Student: The target is the protein component of ribonuclease P from Enterobacterales, and the binder is a nanobody, numbered sequentially along its chain.

Target sequence: MSQFGLSRELRLLTTRHFKFVFEYPKRVSTRYITILSRFNKRNHPRIGLTVSKKNIKYAHERNRVKRLIRDSFRKNQYQLAEMDFIVIAKIGVSKVDNNELTGILERLWHHHYRLHQKY

Starting design: EVQLVESGGGLVQTGDSLRLSCAASGSISSFYVMAWFRQAPGKQRELVARVLLDGSTRYADFAKVRFTISRDTAKQTVYLQMSSLRPEDTAVYYCAVFKFSKTYWGQGTQVTVSS

Backbone model:
Amino acid sequence: MSQFGLSRELRLLTTRHFKFVFEYPKRVSTRYITILSRFNKRNHPRIGLTVSKKNIKYAHERNRVKRLIRDSFRKNQYQLAEMDFIVIAKIGVSKVDNNELTGILERLWHHHYRLHQKY
Amino acid sequence: EVQLVESGGGLVQTGDSLRLSCAASGSISSFYVMAWFRQAPGKQRELVARVLLDGSTRYADFAKVRFTISRDTAKQTVYLQMSSLRPEDTAVYYCAVFKFSKTYWGQGTQVTVSS
């Protein structure tokens, strides 16, 4: 497991992985990002992305948003609760610059930290 | 700011044990995670183990049997007890602290395991 790499172990890869979260999701939403999450039985979090052409028309913008989401997850992975997360990019998110989107994601991840730093 | 000071590295023989220590200084009221990473020449830095404030641990597969991470919260210190060392454990070992979205790194301590 690399320092901040996103190995296959940390990813939701199959329809069944996504279905697991969709069956009983905890939902936290902002204007541009929704995170669905569900506690897993593993010793680490996992992430899946939903970044659709319907919500973000241009491929380079989809790639930018995916990269920012993956980067923010990687940086937070050792603090996150053992949950499977689905991060959904909403309409309008492509107009949000990197700093603002990173800030939104960091606040959302903070909500999901494991430990007694919950307030 | 958090400052990290590692100690305990050195040259040892295959089969030896070694204990690494890392003391954190500065304000840490919000950080939860202390960890050890390692980096061999030409390879990516990789997790060895991390420990949460409540004592919960997570180990890389290569470390599960031979290494033990622990922490002394009062001293803000994390330890890595390494046993049955092998030449492939040769690396620079880095202490890390995760505080919110920031990661703090120590300078690293060299561990060299000779055959």

How does it sit?

Tutor: The binder's Phe37, Leu47 and Phe98 gather around target Tyr78, while Val33, Phe98 and the backbone of Phe100 meet target Gln79. In CDR2, Arg50 forms a salt bridge with the target's Glu82, and Leu52 rests against its Arg114. All structures and binding effects here are model predictions, not experimental findings.

Student: Is it fair to say that L53R, in CDR2, outperforms the starting design?

Tutor: No, predicted performance is on par. Leu53 has no steady partner, and arginine only grazes target Gln117, probably leaving its charge mostly in water. Contacts come and go elsewhere, and the starting design remains the baseline.

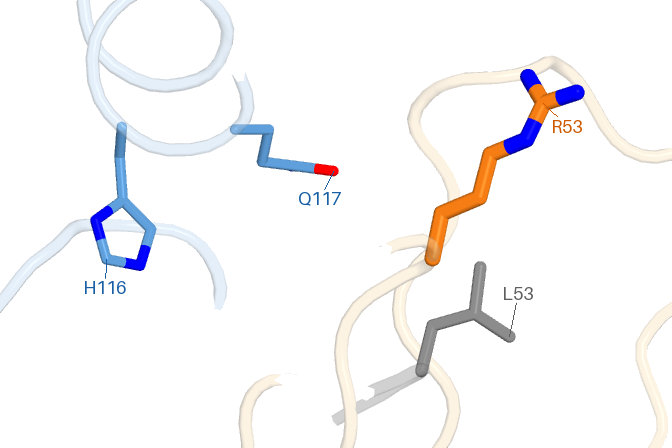
L53R near target His116 and Gln117, with the old side chain gray, the new one orange and target residues blue. These views use one predicted model apiece and draw its polar contacts as dashes; the description keeps to bonds found in a majority of the models.

Student: Is binding gained or reduced with L53K+S101L?

Tutor: Reduced, in the prediction, and the candidate has no reliable pose. Ser101 in CDR3 hydrogen-bonds to target Glu106, which a leucine side chain cannot do. That is a plausible cause, though the lysine's share is unknown.

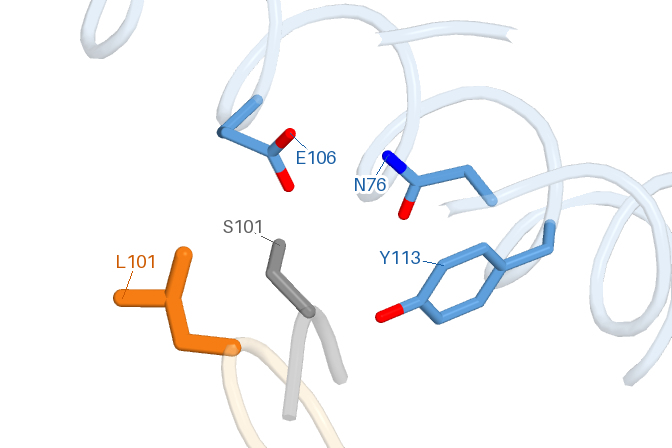
S101L with target Asn76, Glu106 and Tyr113.

Student: Would F100G, in CDR3, disrupt binding?

Tutor: No, it enhances predicted binding and becomes the baseline. The ring's packing against target His110 and Tyr113 goes, but the backbone hydrogen bond to Gln79 survives. Binder Ser101 gains a hydrogen bond to target Asn76, and binder Arg58 one to the target's Leu80 backbone. Glycine's small size and flexibility may let the loop settle more comfortably.

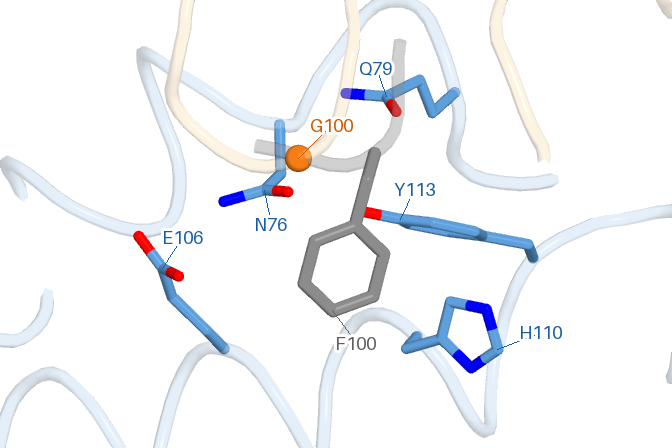
F100G with target Asn76, Gln79, Glu106, His110 and Tyr113.

Student: Does V33L+D54R impair binding?

Tutor: Yes, predicted binding is severely impaired, with no dependable pose. Val33 in CDR1 lies against target Gln79, where leucine may be too long. Asp54 in CDR2 has no steady contact, but arginine would bring positive charge toward a basic stretch of the target. Either could be responsible.

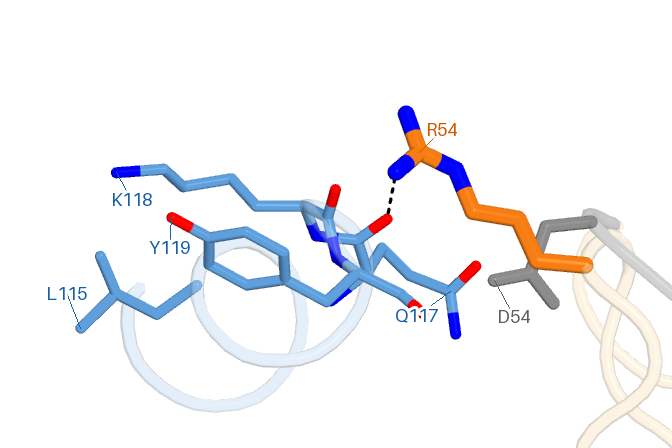
D54R with target Leu115, Gln117, Lys118 and Tyr119.

Student: Does G100E outperform the baseline?

Tutor: No, it is predicted to underperform. Glycine's backbone hydrogen bond to target Gln79 disappears, and glutamate merely brushes Gln79 and Tyr113. The loop seems to lose an anchor while acquiring a charge with no partner.

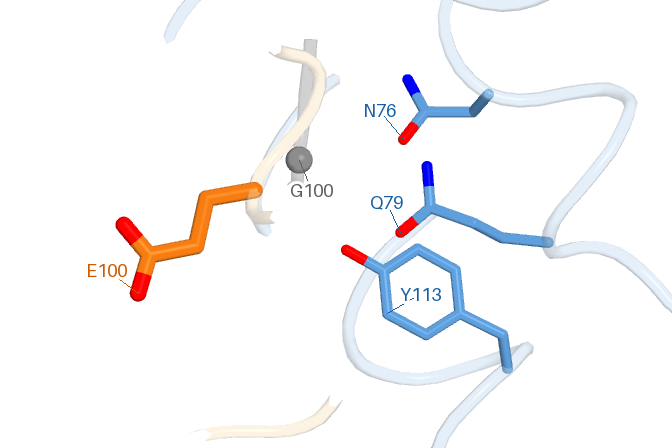
G100E with target Asn76, Gln79 and Tyr113.

Student: Does D54P gain or lose binding?

Tutor: It loses, by prediction. Proline packs against target Gln117, whereas aspartate has no regular partner, so the contacts don't explain the drop. Proline might constrain CDR2 awkwardly, or the negative charge might be missed.

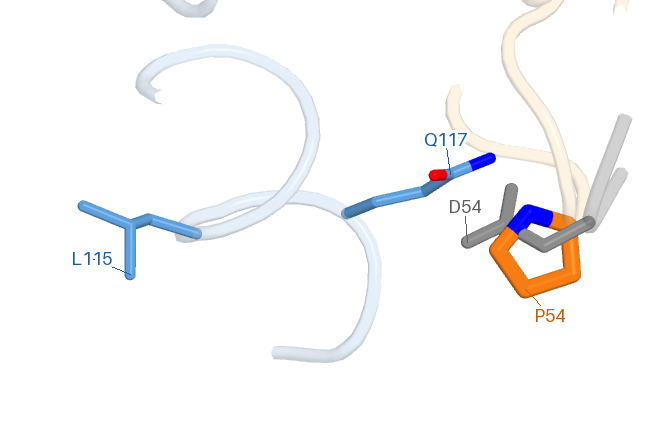
D54P with target Leu115 and Gln117.

Student: Would Y59H, also in CDR2, disturb binding?

Tutor: No, predicted binding looks undisturbed, and the baseline stays. Both residues hydrogen-bond to target Asn43 through their backbone, which probably explains why swapping rings matters little.

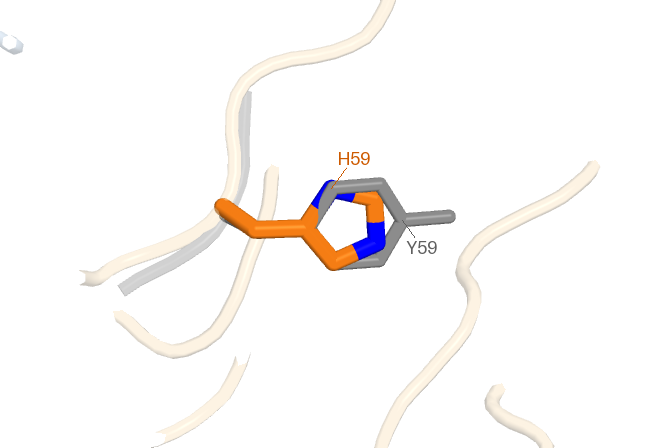
Y59H, with no target residue close enough to be drawn.

Student: Does V33H weaken binding?

Tutor: Yes, the predicted loss is large, and no convincing pose emerges. This time position 33 changes alone. Valine fits against target Gln79, and a larger, polar ring probably cannot occupy the same space.

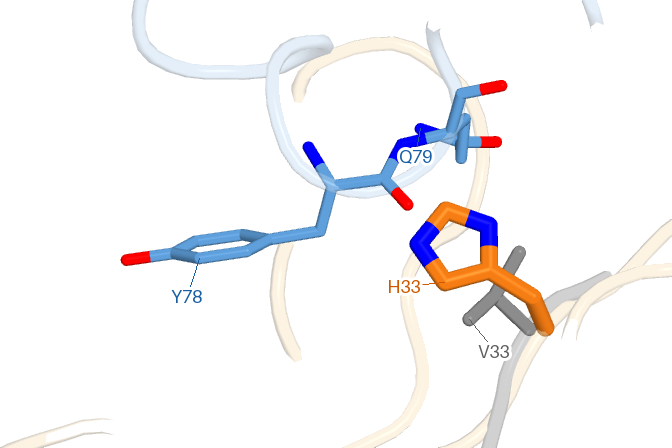
V33H laid onto the earlier design's pose, with target Tyr78 and Gln79.

Student: Is it correct that S56D, in CDR2, beats the baseline?

Tutor: Correct, according to the prediction, and it is carried forward. Serine has no lasting contact, whereas aspartate lies against target Arg114 and forms a salt bridge with it. That attraction apparently outweighs having the target's negative Glu82 close by.

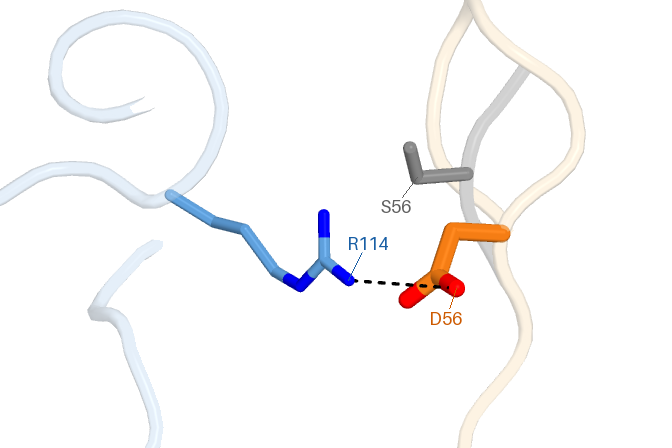
S56D with target Arg114.

Student: Is binding gained or reduced with R50Y?

Tutor: Sharply reduced, in the model, with no trustworthy pose. In the baseline, Arg50 hydrogen-bonds to the backbone of target Tyr78. A stiff, neutral ring is unlikely to reproduce the reach and bonding geometry of arginine.

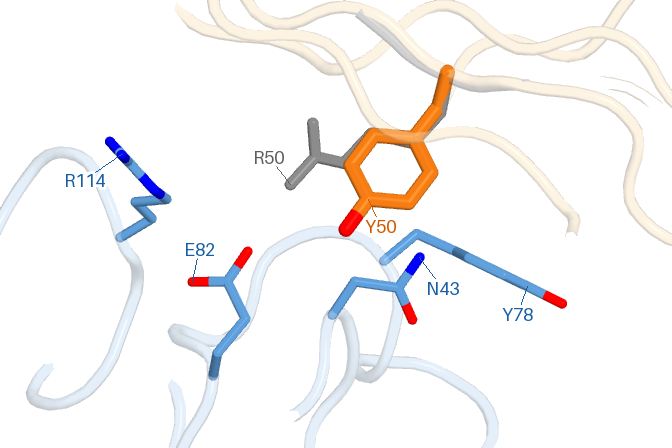
R50Y laid onto the earlier design's pose, with target Asn43, Tyr78, Glu82 and Arg114.

Student: Would F31Y, in CDR1, disrupt binding?

Tutor: No, computed binding is about the same, so it is not adopted. Phe31 packs against target Gln79, Tyr113 and Leu115, while tyrosine holds no steady contact. The contacts don't explain why that costs so little.

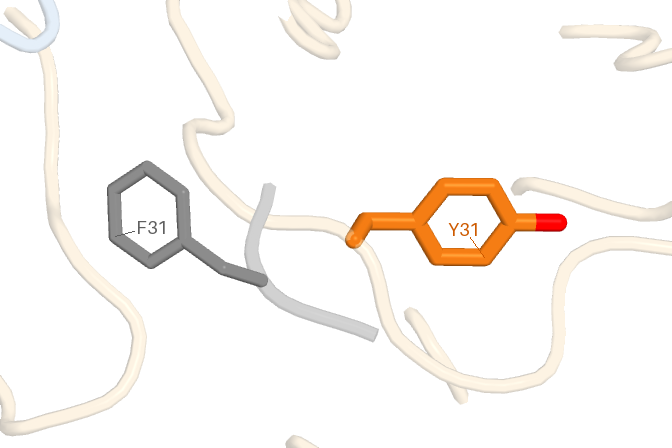
F31Y, with the old binder laid onto the new pose and no target residue near enough to be drawn.

Student: Does Y59F+S101R impair binding?

Tutor: Yes, heavily, as predicted, and the placement becomes uncertain. Phenylalanine could in principle keep position 59's backbone bond to target Asn43. Ser101, however, nestles against target Lys75 and hydrogen-bonds to Asn76 and Glu106. Arginine could crowd that spot and repel the lysine, making it the likelier cause, though neither replacement is tried alone.

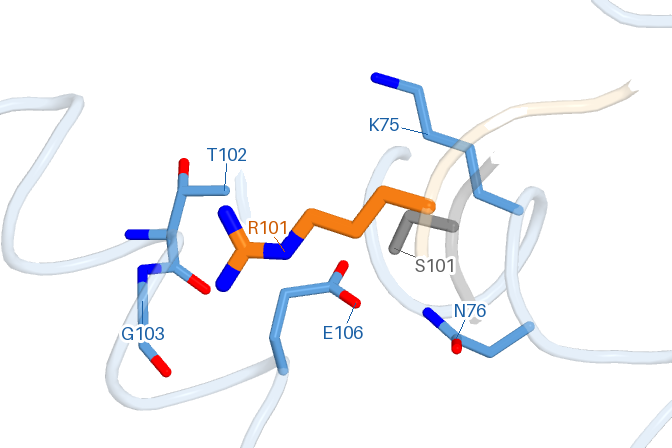
S101R laid onto the earlier design's pose, with target Lys75, Asn76 and Glu106.

Student: Does F31Y+T103S outperform the baseline?

Tutor: Yes, it is predicted to, and both replacements are kept. Position 31 again gives up its packing, and neither threonine nor serine at CDR3 position 103 steadily touches the target. Nearby, binder Ser101 gains a backbone hydrogen bond to target Glu106. Since F31Y alone is neutral, T103S may help by adjusting the loop, by itself or together with the tyrosine.

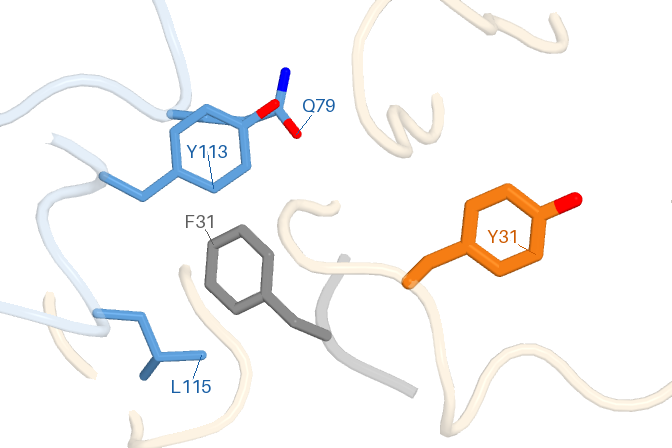
F31Y with target Gln79, Tyr113 and Leu115.

Student: Is binding gained or lost with V33W+F98A?

Tutor: Much is lost, in the prediction, and no pose is reliable. Tryptophan puts a bulky ring where valine meets target Gln79, while alanine removes the CDR3 ring lying against target Tyr78. Crowding, lost packing or both could account for it.

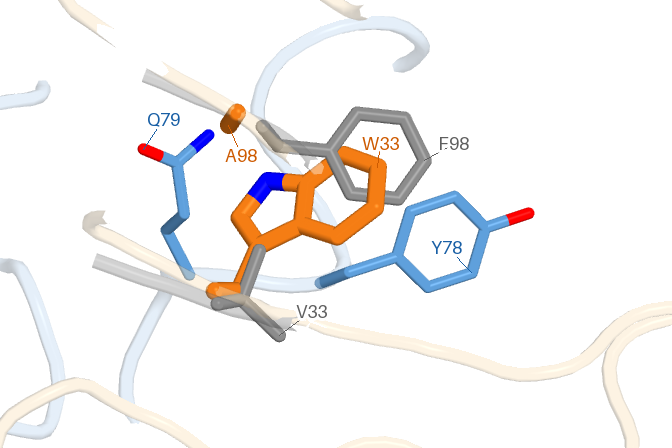
V33W+F98A laid onto the earlier design's pose, with target Tyr78 and Gln79.

Student: Would S29E+L52F disrupt binding?

Tutor: No, it enhances modelled binding and becomes the baseline. Position 29 in CDR1 has no steady contact either way. Phe52 packs against target Arg114 and Leu115 as leucine does, but offers a flat face that can suit arginine. Binder Asp54 gains a salt bridge with Arg114, and binder Tyr32 reaches target His110, although binder Arg58 loses hydrogen bonds to the target's backbone. The credit cannot be divided between the replacements.

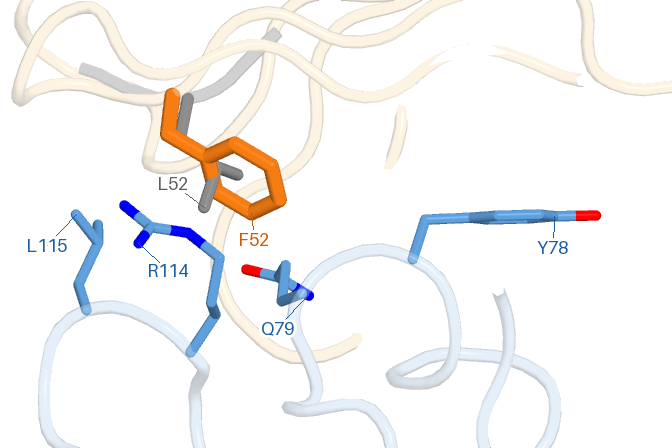
L52F with target Tyr78, Gln79, Arg114 and Leu115.

Student: Does F52W impair binding?

Tutor: Yes, predicted binding is impaired, so phenylalanine stays. Tryptophan touches the same target residues, Arg114 and Leu115, and binder Tyr59 regains its backbone bond to target Asn43. These contacts don't explain the decline; perhaps the larger ring fits less well.

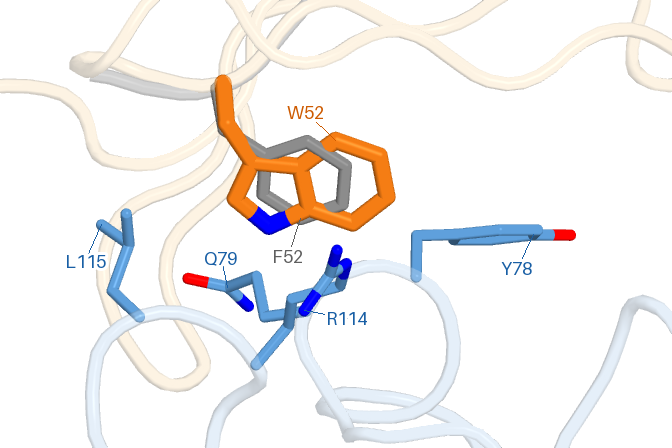
F52W with target Tyr78, Gln79, Arg114 and Leu115.

Student: Which design is best overall?

Tutor: The one carrying S29E+F31Y+L52F+S56D+F100G+T103S. It is predicted to bind far better than the starting design, with a confidently modelled interface.

Final design: EVQLVESGGGLVQTGDSLRLSCAASGSIESYYVMAWFRQAPGKQRELVARVFLDGDTRYADFAKVRFTISRDTAKQTVYLQMSSLRPEDTAVYYCAVFKGSKSYWGQGTQVTVSS

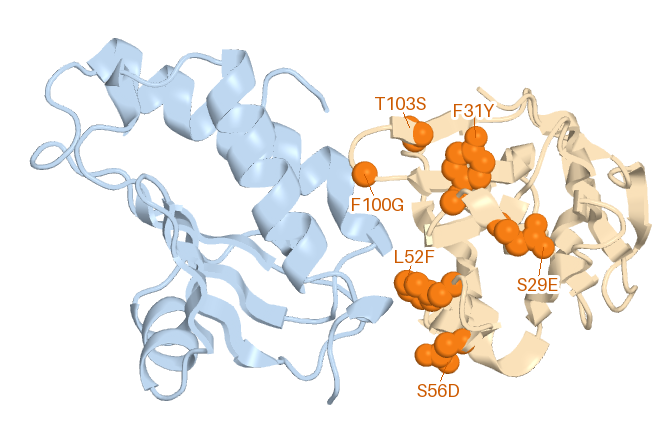
The whole final complex, with the target pale blue, the binder pale orange and the side chains that differ from the start as orange spheres.

Student: So what does this target want from a binder?

Tutor: The predictions favor close packing around its Tyr78 and Gln79, supplied by the binder's compact Val33, hydrophobic Phe37, Leu47 and Phe98, and Arg50, which also bonds to the Tyr78 backbone. In CDR3 they favor small residues: Gly100 with its backbone bond to target Gln79, and Ser101 bonding to target Asn76 and Glu106.

Around the target's Arg114 and Leu115, they favor negative charge from binder Asp54 and Asp56, beside a moderately sized hydrophobic residue such as Phe52. Binder Tyr32 extends the interface to target His110 and Tyr113, and binder Arg58 pairs with target Glu82.

They argue against histidine at binder position 33, tyrosine at 50, tryptophan at 52, proline at 54 and glutamate at 100. Leucine or tryptophan at 33, bulky residues at 101 and alanine at 98 also look risky, though that evidence comes only from paired replacements.